The binder covers an exposed strand of a DUF695 domain-containing protein from Porphyromonas, along with the loop leading into that strand and a neighbouring helix. This surface offers backbone hydrogen bonds, a hydrophobic patch and acidic side chains.

Target sequence: MAKVSDEMLTVLLEGEHNPELMRFLLVRKELMPHLETGKYPYRIEIRWAYEGDRRGMPADAVGAEMEAFETALSPALERNKLALLAYSCTGEGLKEWVYYTRNLKAFGETLNTALSDLPQFPLSFEADEDREASMFKEVFALAMDMAQEEE

Starting nanobody: DVQLVESGGGLVQPGGSLRLSCAASGRPISLLAMGWFRQAPGKAREFVVAIDFLGMIKDAVSLEGRFTISRDNAKNTVYLQINSLRPEDTAVYYCASSRSFDILYSYRAELWDYWGQGTLVTVSS

Backbone model:
Amino acid sequence: MAKVSDEMLTVLLEGEHNPELMRFLLVRKELMPHLETGKYPYRIEIRWAYEGDRRGMPADAVGAEMEAFETALSPALERNKLALLAYSCTGEGLKEWVYYTRNLKAFGETLNTALSDLPQFPLSFEADEDREASMFKEVFALAMDMAQEEE
Amino acid sequence: DVQLVESGGGLVQPGGSLRLSCAASGRPISLLAMGWFRQAPGKAREFVVAIDFLGMIKDAVSLEGRFTISRDNAKNTVYLQINSLRPEDTAVYYCASSRSFDILYSYRAELWDYWGQGTLVTVSS
Repeated sequence: MAKVSDEMLTVLLEGEHNPELMRFLLVRKELMPHLETGKYPYRIEIRWAYEGDRRGMPADAVGAEMEAFETALSPALERNKLALLAYSCTGEGLKEWVYYTRNLKAFGETLNTALSDLPQFPLSFEADEDREASMFKEVFALAMDMAQEEE
Repeated sequence: DVQLVESGGGLVQPGGSLRLSCAASGRPISLLAMGWFRQAPGKAREFVVAIDFLGMIKDAVSLEGRFTISRDNAKNTVYLQINSLRPEDTAVYYCASSRSFDILYSYRAELWDYWGQGTLVTVSS
């Protein structure tokens, strides 16, 4: 199996609660072949609620903290082939990251180690079993439809 | 829906130990955050300890580590081990669960979706 691509498709969505606001959806390209192996049956959603500016986006300082979080966590998870970032979404006072992982406990151990030198961020977590990657398939289809409309 | 049933409460002597159980149904506890709260007479419900689906544990610092959570995924059951019991530990103990775990605010009862009916622990004075 080829190395997992780092390329992301970026899509603008209207706000889910306020249509005058926007959300930025980033969806990983060429991920389905890796998810179809069945090796990543657990879907983990990580959420960070923030106080949005007038456009619903994070202030620069909060954005920098989120970048530190991403930079610490994603390489640690993927270097060990433990988990793959599937998509993220930012807007309306919420940033979400969705990973697919082989193992929930190992994910938690890696997360604790990777973030040990950083402040404790305001994170919440949810996990579910998604062996068919059905949620990713839906998000990817939406992103592809929106990308075609930009042409 | 998740259903939770606590058991193991009773009358105990100061300095003793007790283990409470919480049997869950409806969803594997491996995909849930599980927690224990307690409510003494005339007081607000108080956070004791929680464990999430990633294996991370949060406990109330004021309880000085006397309360330990564990789980048995095969039995879909969580436990609360209470050591060095004191009269002020007298309370109804509640099991709680949520599909979501908040790393900073897990002590807030309103963030927990499902609750048991409680089991009474009485520590003689």

Residues are numbered sequentially along each chain, without an antibody numbering scheme. All structures and outcomes here are predictions from a structural model, plausible but untested by experiment.

At the start, binder Phe101 and Ile103 in CDR3 pair backbone to backbone with target Phe125 and Leu123. From CDR2, Phe53, Leu54 and Met56 gather around target Phe125. Binder Arg27 in CDR1 forms a salt bridge with target Asp128, and binder Arg99 in CDR3 bridges to Glu126 and Asp128.

## Variant 1

I103L, L104N and E110D are predicted to destabilize the complex greatly relative to the start, which remains the running best. Binder Leu103 loses the backbone bond to target Leu123 and the packing around it. Binder Asn104 hydrogen-bonds to target Gln120 but leaves Pro122, while binder position 110 has no lasting contact either way. Loosened CDR3 pairing is a likely cause.

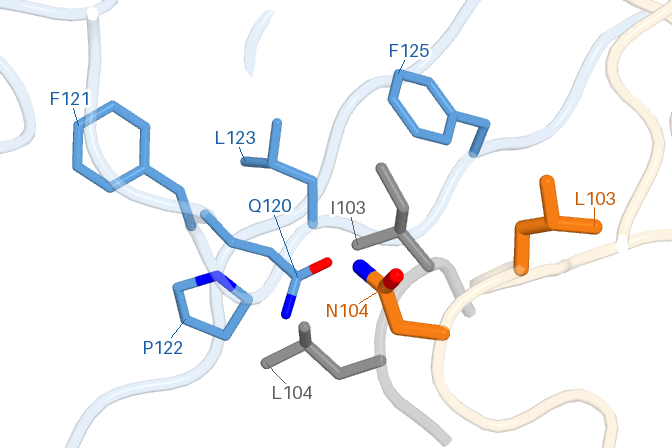
L104N and I103L, with old side chains in gray, new ones in orange, and target Gln120, Pro122, Leu123 and Phe125 in blue. Throughout, dashed lines are the polar contacts of just the one model drawn; the discussion ignores those that don't recur across predictions.

## Variant 2

With M56F and S100A, predicted binding is essentially unchanged. Binder Phe56 stays against target Phe125 and trades Asn112 for Gly108 and Leu111. Binder Ala100 gives up the serine's hydrogen bonds to target Arg47 and Phe125, suggesting that they are dispensable or offset. Neither edit is kept.

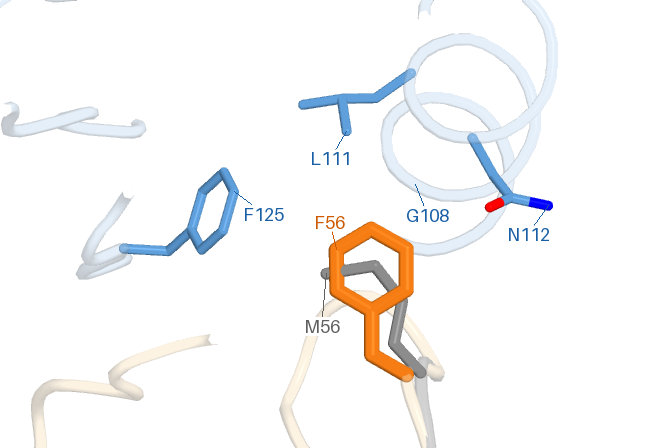
M56F beside target Gly108, Leu111, Asn112 and Phe125.

## Variant 3

S30F, M56I and F101Y are predicted to impair binding. Binder Ile56 loses the methionine's packing, and binder Leu54 parts from target Leu104. The new rings add little: Phe30 only grazes the target, and Tyr101 keeps the existing backbone bond.

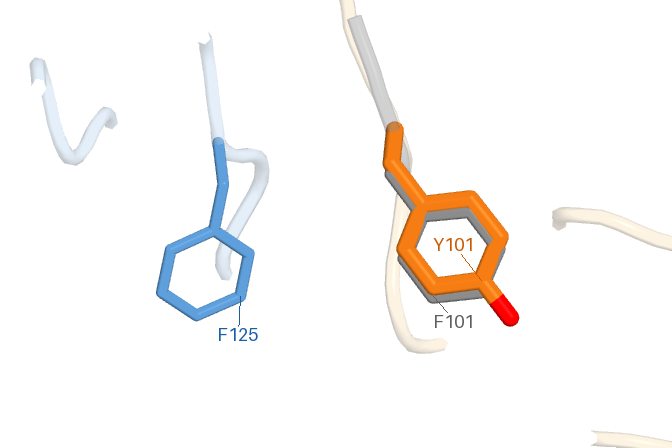
F101Y beside target Phe125.

## Variant 4

The variant carrying M56H, R99K and S100L is expected to be a weaker binder. Binder His56 hydrogen-bonds to target Asn112, and binder Leu100 replaces hydrogen bonds with packing. Binder Lys99, though still positive, forms no salt bridge with target Glu126 or Asp128. Arginine's broader charged group may span that pair more easily.

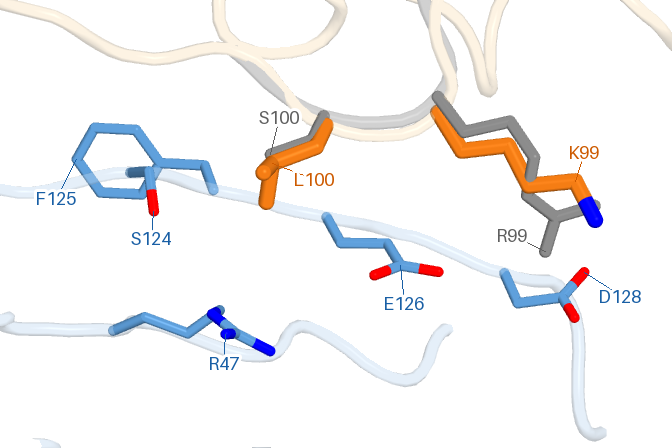
S100L and R99K near target Arg47, Ser124, Glu126 and Asp128.

## Variant 5

After R27Q, L54I and S100E, the modelled interface deteriorates sharply. Binder Glu100 gains a salt bridge with target Arg47, but binder Gln27 loses the links to Ala127 and Asp128. Binder Ile54, branched closer to its backbone than leucine, no longer reaches target Phe107. These losses appear to outweigh the new charge pair.

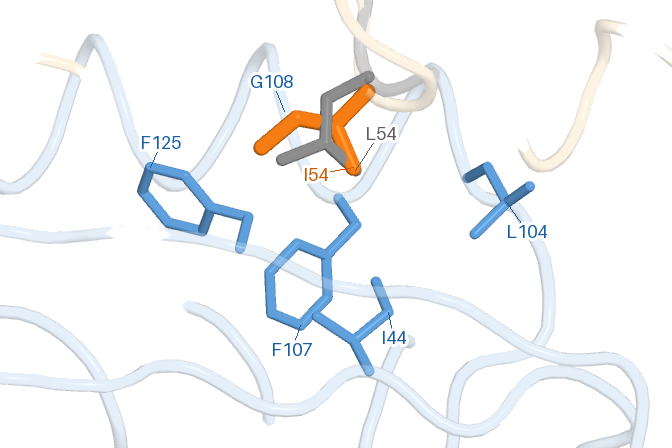
L54I among target Leu104, Phe107, Gly108 and Phe125.

## Variant 6

L54F, R99D and F101M leave predicted binding about level and are not carried forward. Binder Asp99 forfeits the arginine's salt bridges. Binder Phe54 lies against target Phe107, Gly108 and Phe125, and binder Met101 adds packing against that same Phe125. Hydrophobic gains may balance the electrostatic loss.

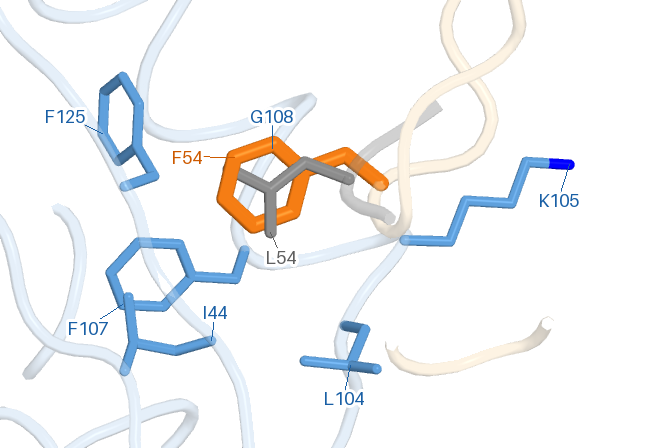
L54F among target Ile44, Leu104, Phe107, Gly108 and Phe125.

## Variant 7

With R27I, S100R and L104R, predicted binding is reduced. Binder Arg100 bridges to target Glu45 and Glu126 but sits near the like-charged Arg47, while binder Arg104 hydrogen-bonds to the target loop. Binder Ile27 loses the arginine's contacts, and CDR2 packing thins. The added polar contacts apparently fail to compensate.

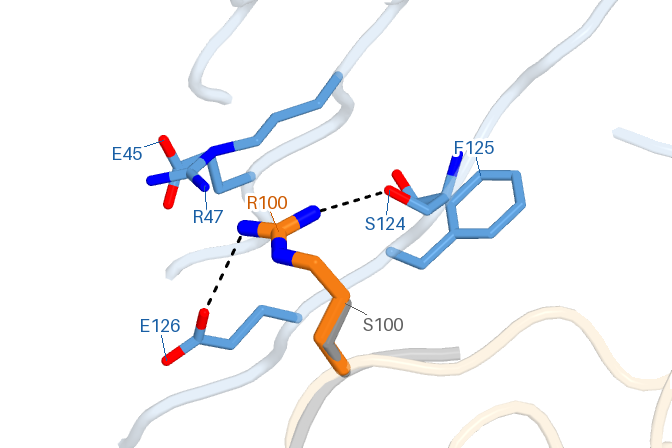
S100R near target Glu45, Arg47, Ser124 and Glu126.

## Variant 8

L31W with I103L is predicted to destabilize the complex. Binder Trp31 reaches further, to target Tyr42, Leu104 and Glu129, and binder Leu103 keeps the isoleucine's contacts. However, binder Arg27 loses its hydrogen bond and Leu54 and Met56 lose some packing, so the bulky ring may displace its neighbours.

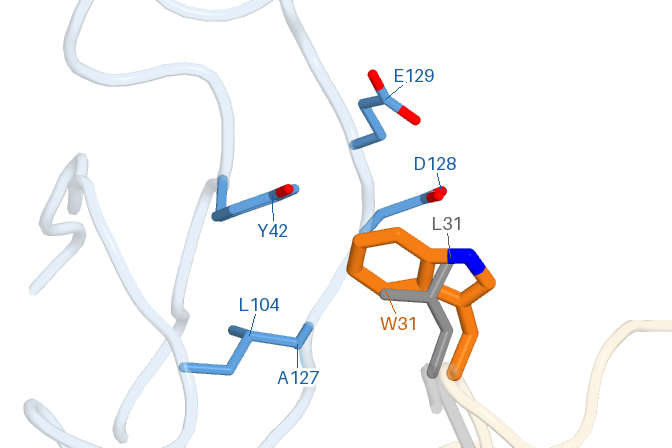
L31W against target Tyr42, Leu104, Ala127, Asp128 and Glu129.

## Variant 9

Combining L31V and F101L is expected to give a weaker binder. Binder Val31 adds contact with target Tyr42, and binder Leu101 preserves the backbone bond. The cost seems to fall on CDR2, where Leu54 leaves target Leu104 and Phe107, and Met56 leaves target Phe125.

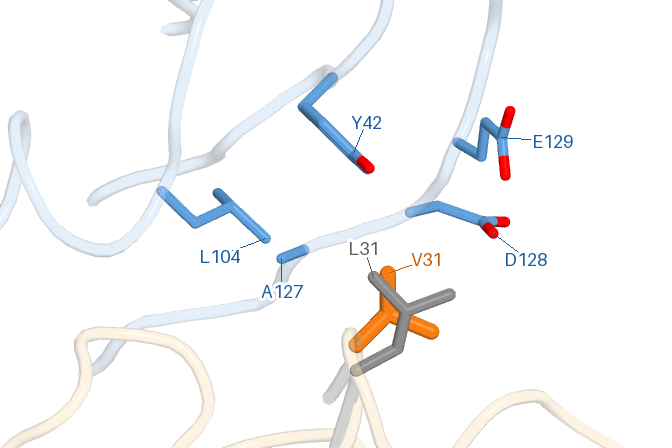
L31V near target Tyr42, Ala127 and Asp128.

## Variant 10

L31G, R99E and I103L are predicted to impair binding severely. The binder cannot be placed reliably, so its new contacts are unknown. Plausibly, glycine removes the packing against target Ala127 and Asp128, while glutamate brings negative charge to an acidic stretch.

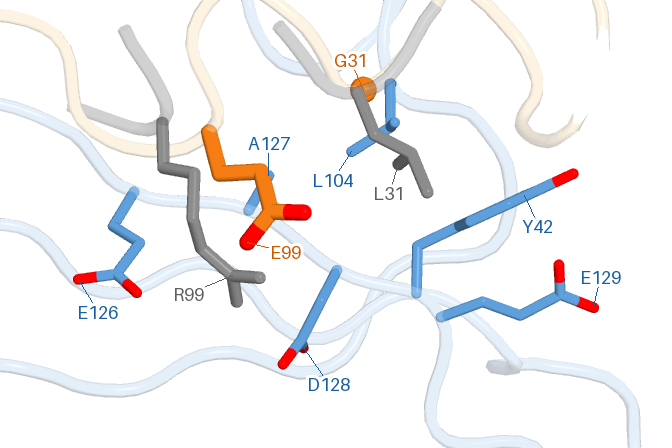
R99E and L31G with target Tyr42, Glu126, Ala127 and Asp128.

## Variant 11

For S100G with I103L, predicted binding holds roughly steady, and the running best stays as it is. Binder Gly100 lacks the serine's hydrogen bonds, again at little apparent cost. Binder Leu103 retains its pairing with target Leu123 and its packing, so leucine seems tolerable here when those contacts survive.

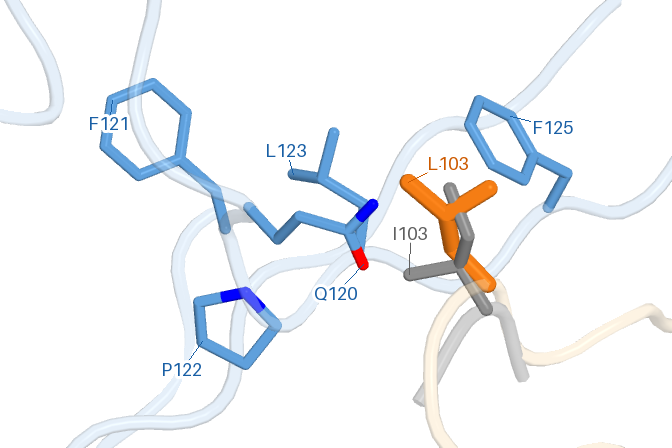
I103L beside target Pro122, Leu123 and Phe125.

## Variant 12

With L31N and F53L, the nanobody is expected to be a much weaker binder. No dependable bound arrangement emerges. In the running best, binder Leu31 and Phe53 together cover the target strand from Phe125 to Asp128, and a polar amide and a smaller aliphatic group may cover it poorly.

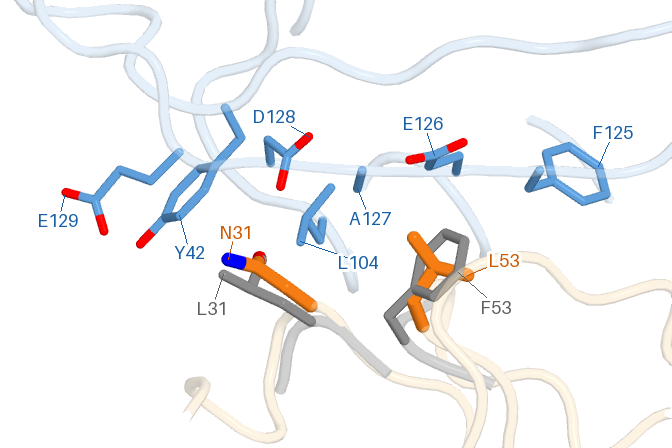
F53L and L31N with target Phe125, Glu126, Ala127 and Asp128.

## Variant 13

F101L, D102S and I103L greatly reduce predicted binding. Binder Ser102 gains a hydrogen bond to the backbone of target Leu123, but binder Leu103 loses its own, and binder Ser100 releases target Phe125. As in variant 1, CDR3 seems to slip from its pairing.

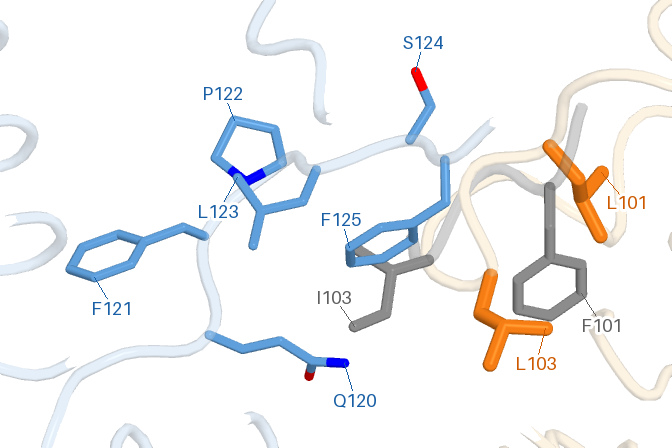
I103L and F101L along target Leu123, Ser124 and Phe125.

## Variant 14

S30I, F53W and L54R are predicted to destabilize the complex strongly. The binder's position is too uncertain for contacts to explain this. Arginine would put a charge into the hydrophobic patch at target Leu104, Phe107 and Phe125, and tryptophan may crowd the strand.

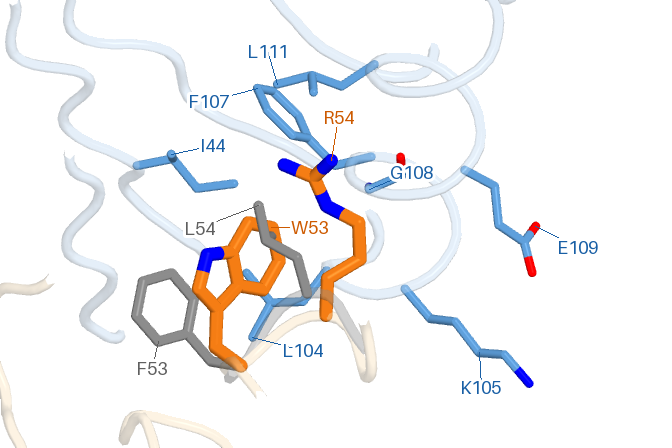
L54R and F53W, with the variant overlaid on the earlier design's pose, near target Ile44, Leu104, Phe107 and Gly108.

## Variant 15

Under F53S and F101L, the modelled interface deteriorates markedly. Binder Ser53 cannot replace the ring's packing along the strand, and binder positions 101 and 103 both lose their backbone bonds. Leu101 keeps its bond in variants 9 and 13, which points to the missing Phe53 ring as the likelier cause.

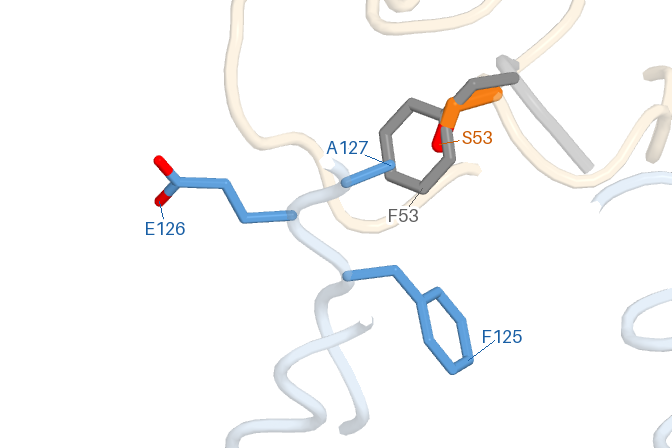
F53S beside target Phe125, Glu126 and Ala127.

## Variant 16

K58Q and R99E are predicted to impair binding. Binder Lys58 only brushes target Gln120, so glutamine removes little direct contact. Binder Glu99 replaces the salt bridges with a negative charge near target Glu126, probably the larger cost.

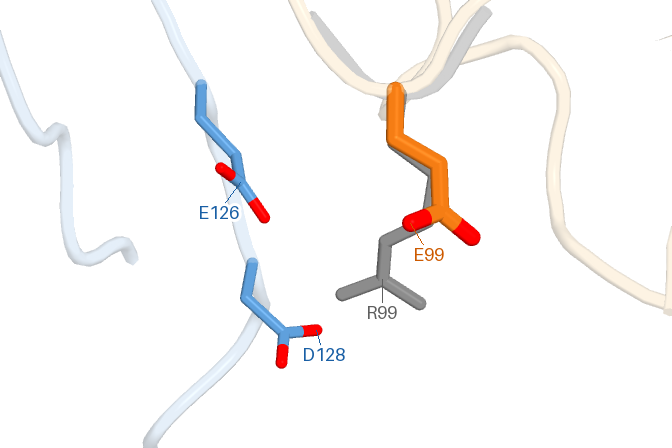
R99E near target Glu126 and Asp128.

## Variant 17

M56Q and S100I are predicted to improve binding, and this variant replaces the start as the running best. Binder Gln56 touches target Phe125 but not Asn112, and binder Ile100 exchanges the serine's hydrogen bonds for packing against target Glu126. Binder Leu54 and Ile103 also shed some packing, so the contacts do not readily explain the gain.

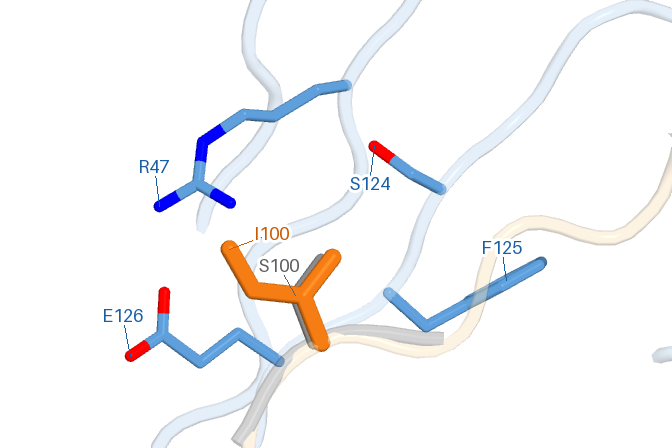
S100I near target Arg47, Ser124, Phe125 and Glu126.

## Variant 18

Added to M56Q and S100I, the edits L54F, G55E and F101W are predicted to stabilize the complex further and are kept. Binder Phe54 retains target Leu104, Phe107 and Phe125 and adds Ile44 and Gly108, suggesting that the ring fills the patch more fully. Binder Glu55 gains packing against target Lys105, without a modelled salt bridge, and binder Trp101 keeps the backbone bond. Binder Gln56 moves off target Phe125 to hydrogen-bond with Asn112 and the Gly108 backbone, while binder Ile100 leaves target Glu126. No single edit can take the credit.

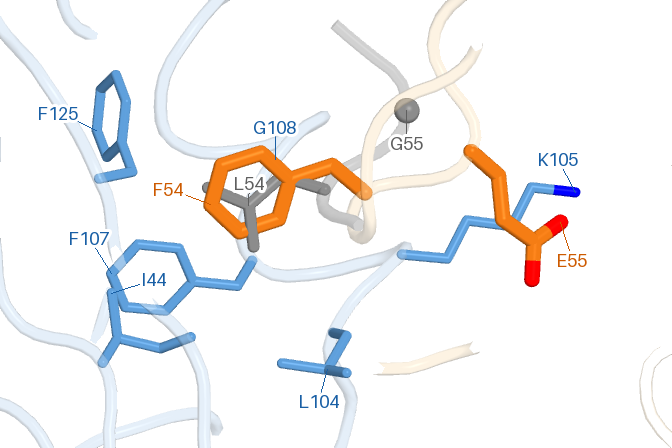
L54F and G55E among target Ile44, Leu104, Lys105, Phe107, Gly108 and Phe125.

## The resulting design

Variant 18 is the overall best. It carries L54F, G55E, M56Q, S100I and F101W, has a confidently modelled interface, and is expected to be a much stronger binder than the start.

Final sequence: DVQLVESGGGLVQPGGSLRLSCAASGRPISLLAMGWFRQAPGKAREFVVAIDFFEQIKDAVSLEGRFTISRDNAKNTVYLQINSLRPEDTAVYYCASSRIWDILYSYRAELWDYWGQGTLVTVSS

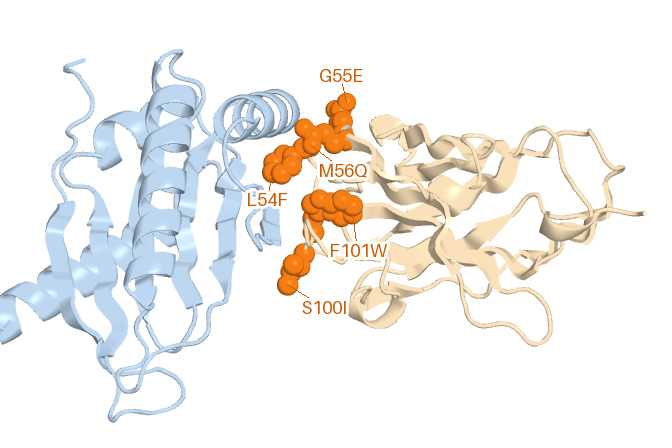
The whole final complex, with the target in pale blue, the binder in pale orange, and side chains that differ from the start as orange spheres.

## What this target wants

Every variant combines edits, so preferences at single positions are inferences. The predictions favor a CDR3 whose positions 101 and 103 stay paired with the backbone of target Phe125 and Leu123. Various large side chains at binder position 101 preserve this pairing, while leucine at 103 holds it inconsistently.

They also favor hydrophobic cover of the strand from binder Leu31 and Phe53, and leucine or phenylalanine at binder position 54 between strand and helix. The best design combines Phe54 with polar Glu55 and Gln56 facing the target helix. Binder Arg27 and Arg99 suit the acidic end of the strand, whereas position 100 does not need to hydrogen-bond.

The predictions argue against replacing binder Arg27, Leu31 or Phe53, placing charge at 54, or putting glutamate at 99, although aspartate there is tolerated in one combination. Above all, they disfavor new contacts that come at the expense of the CDR3 backbone pairing.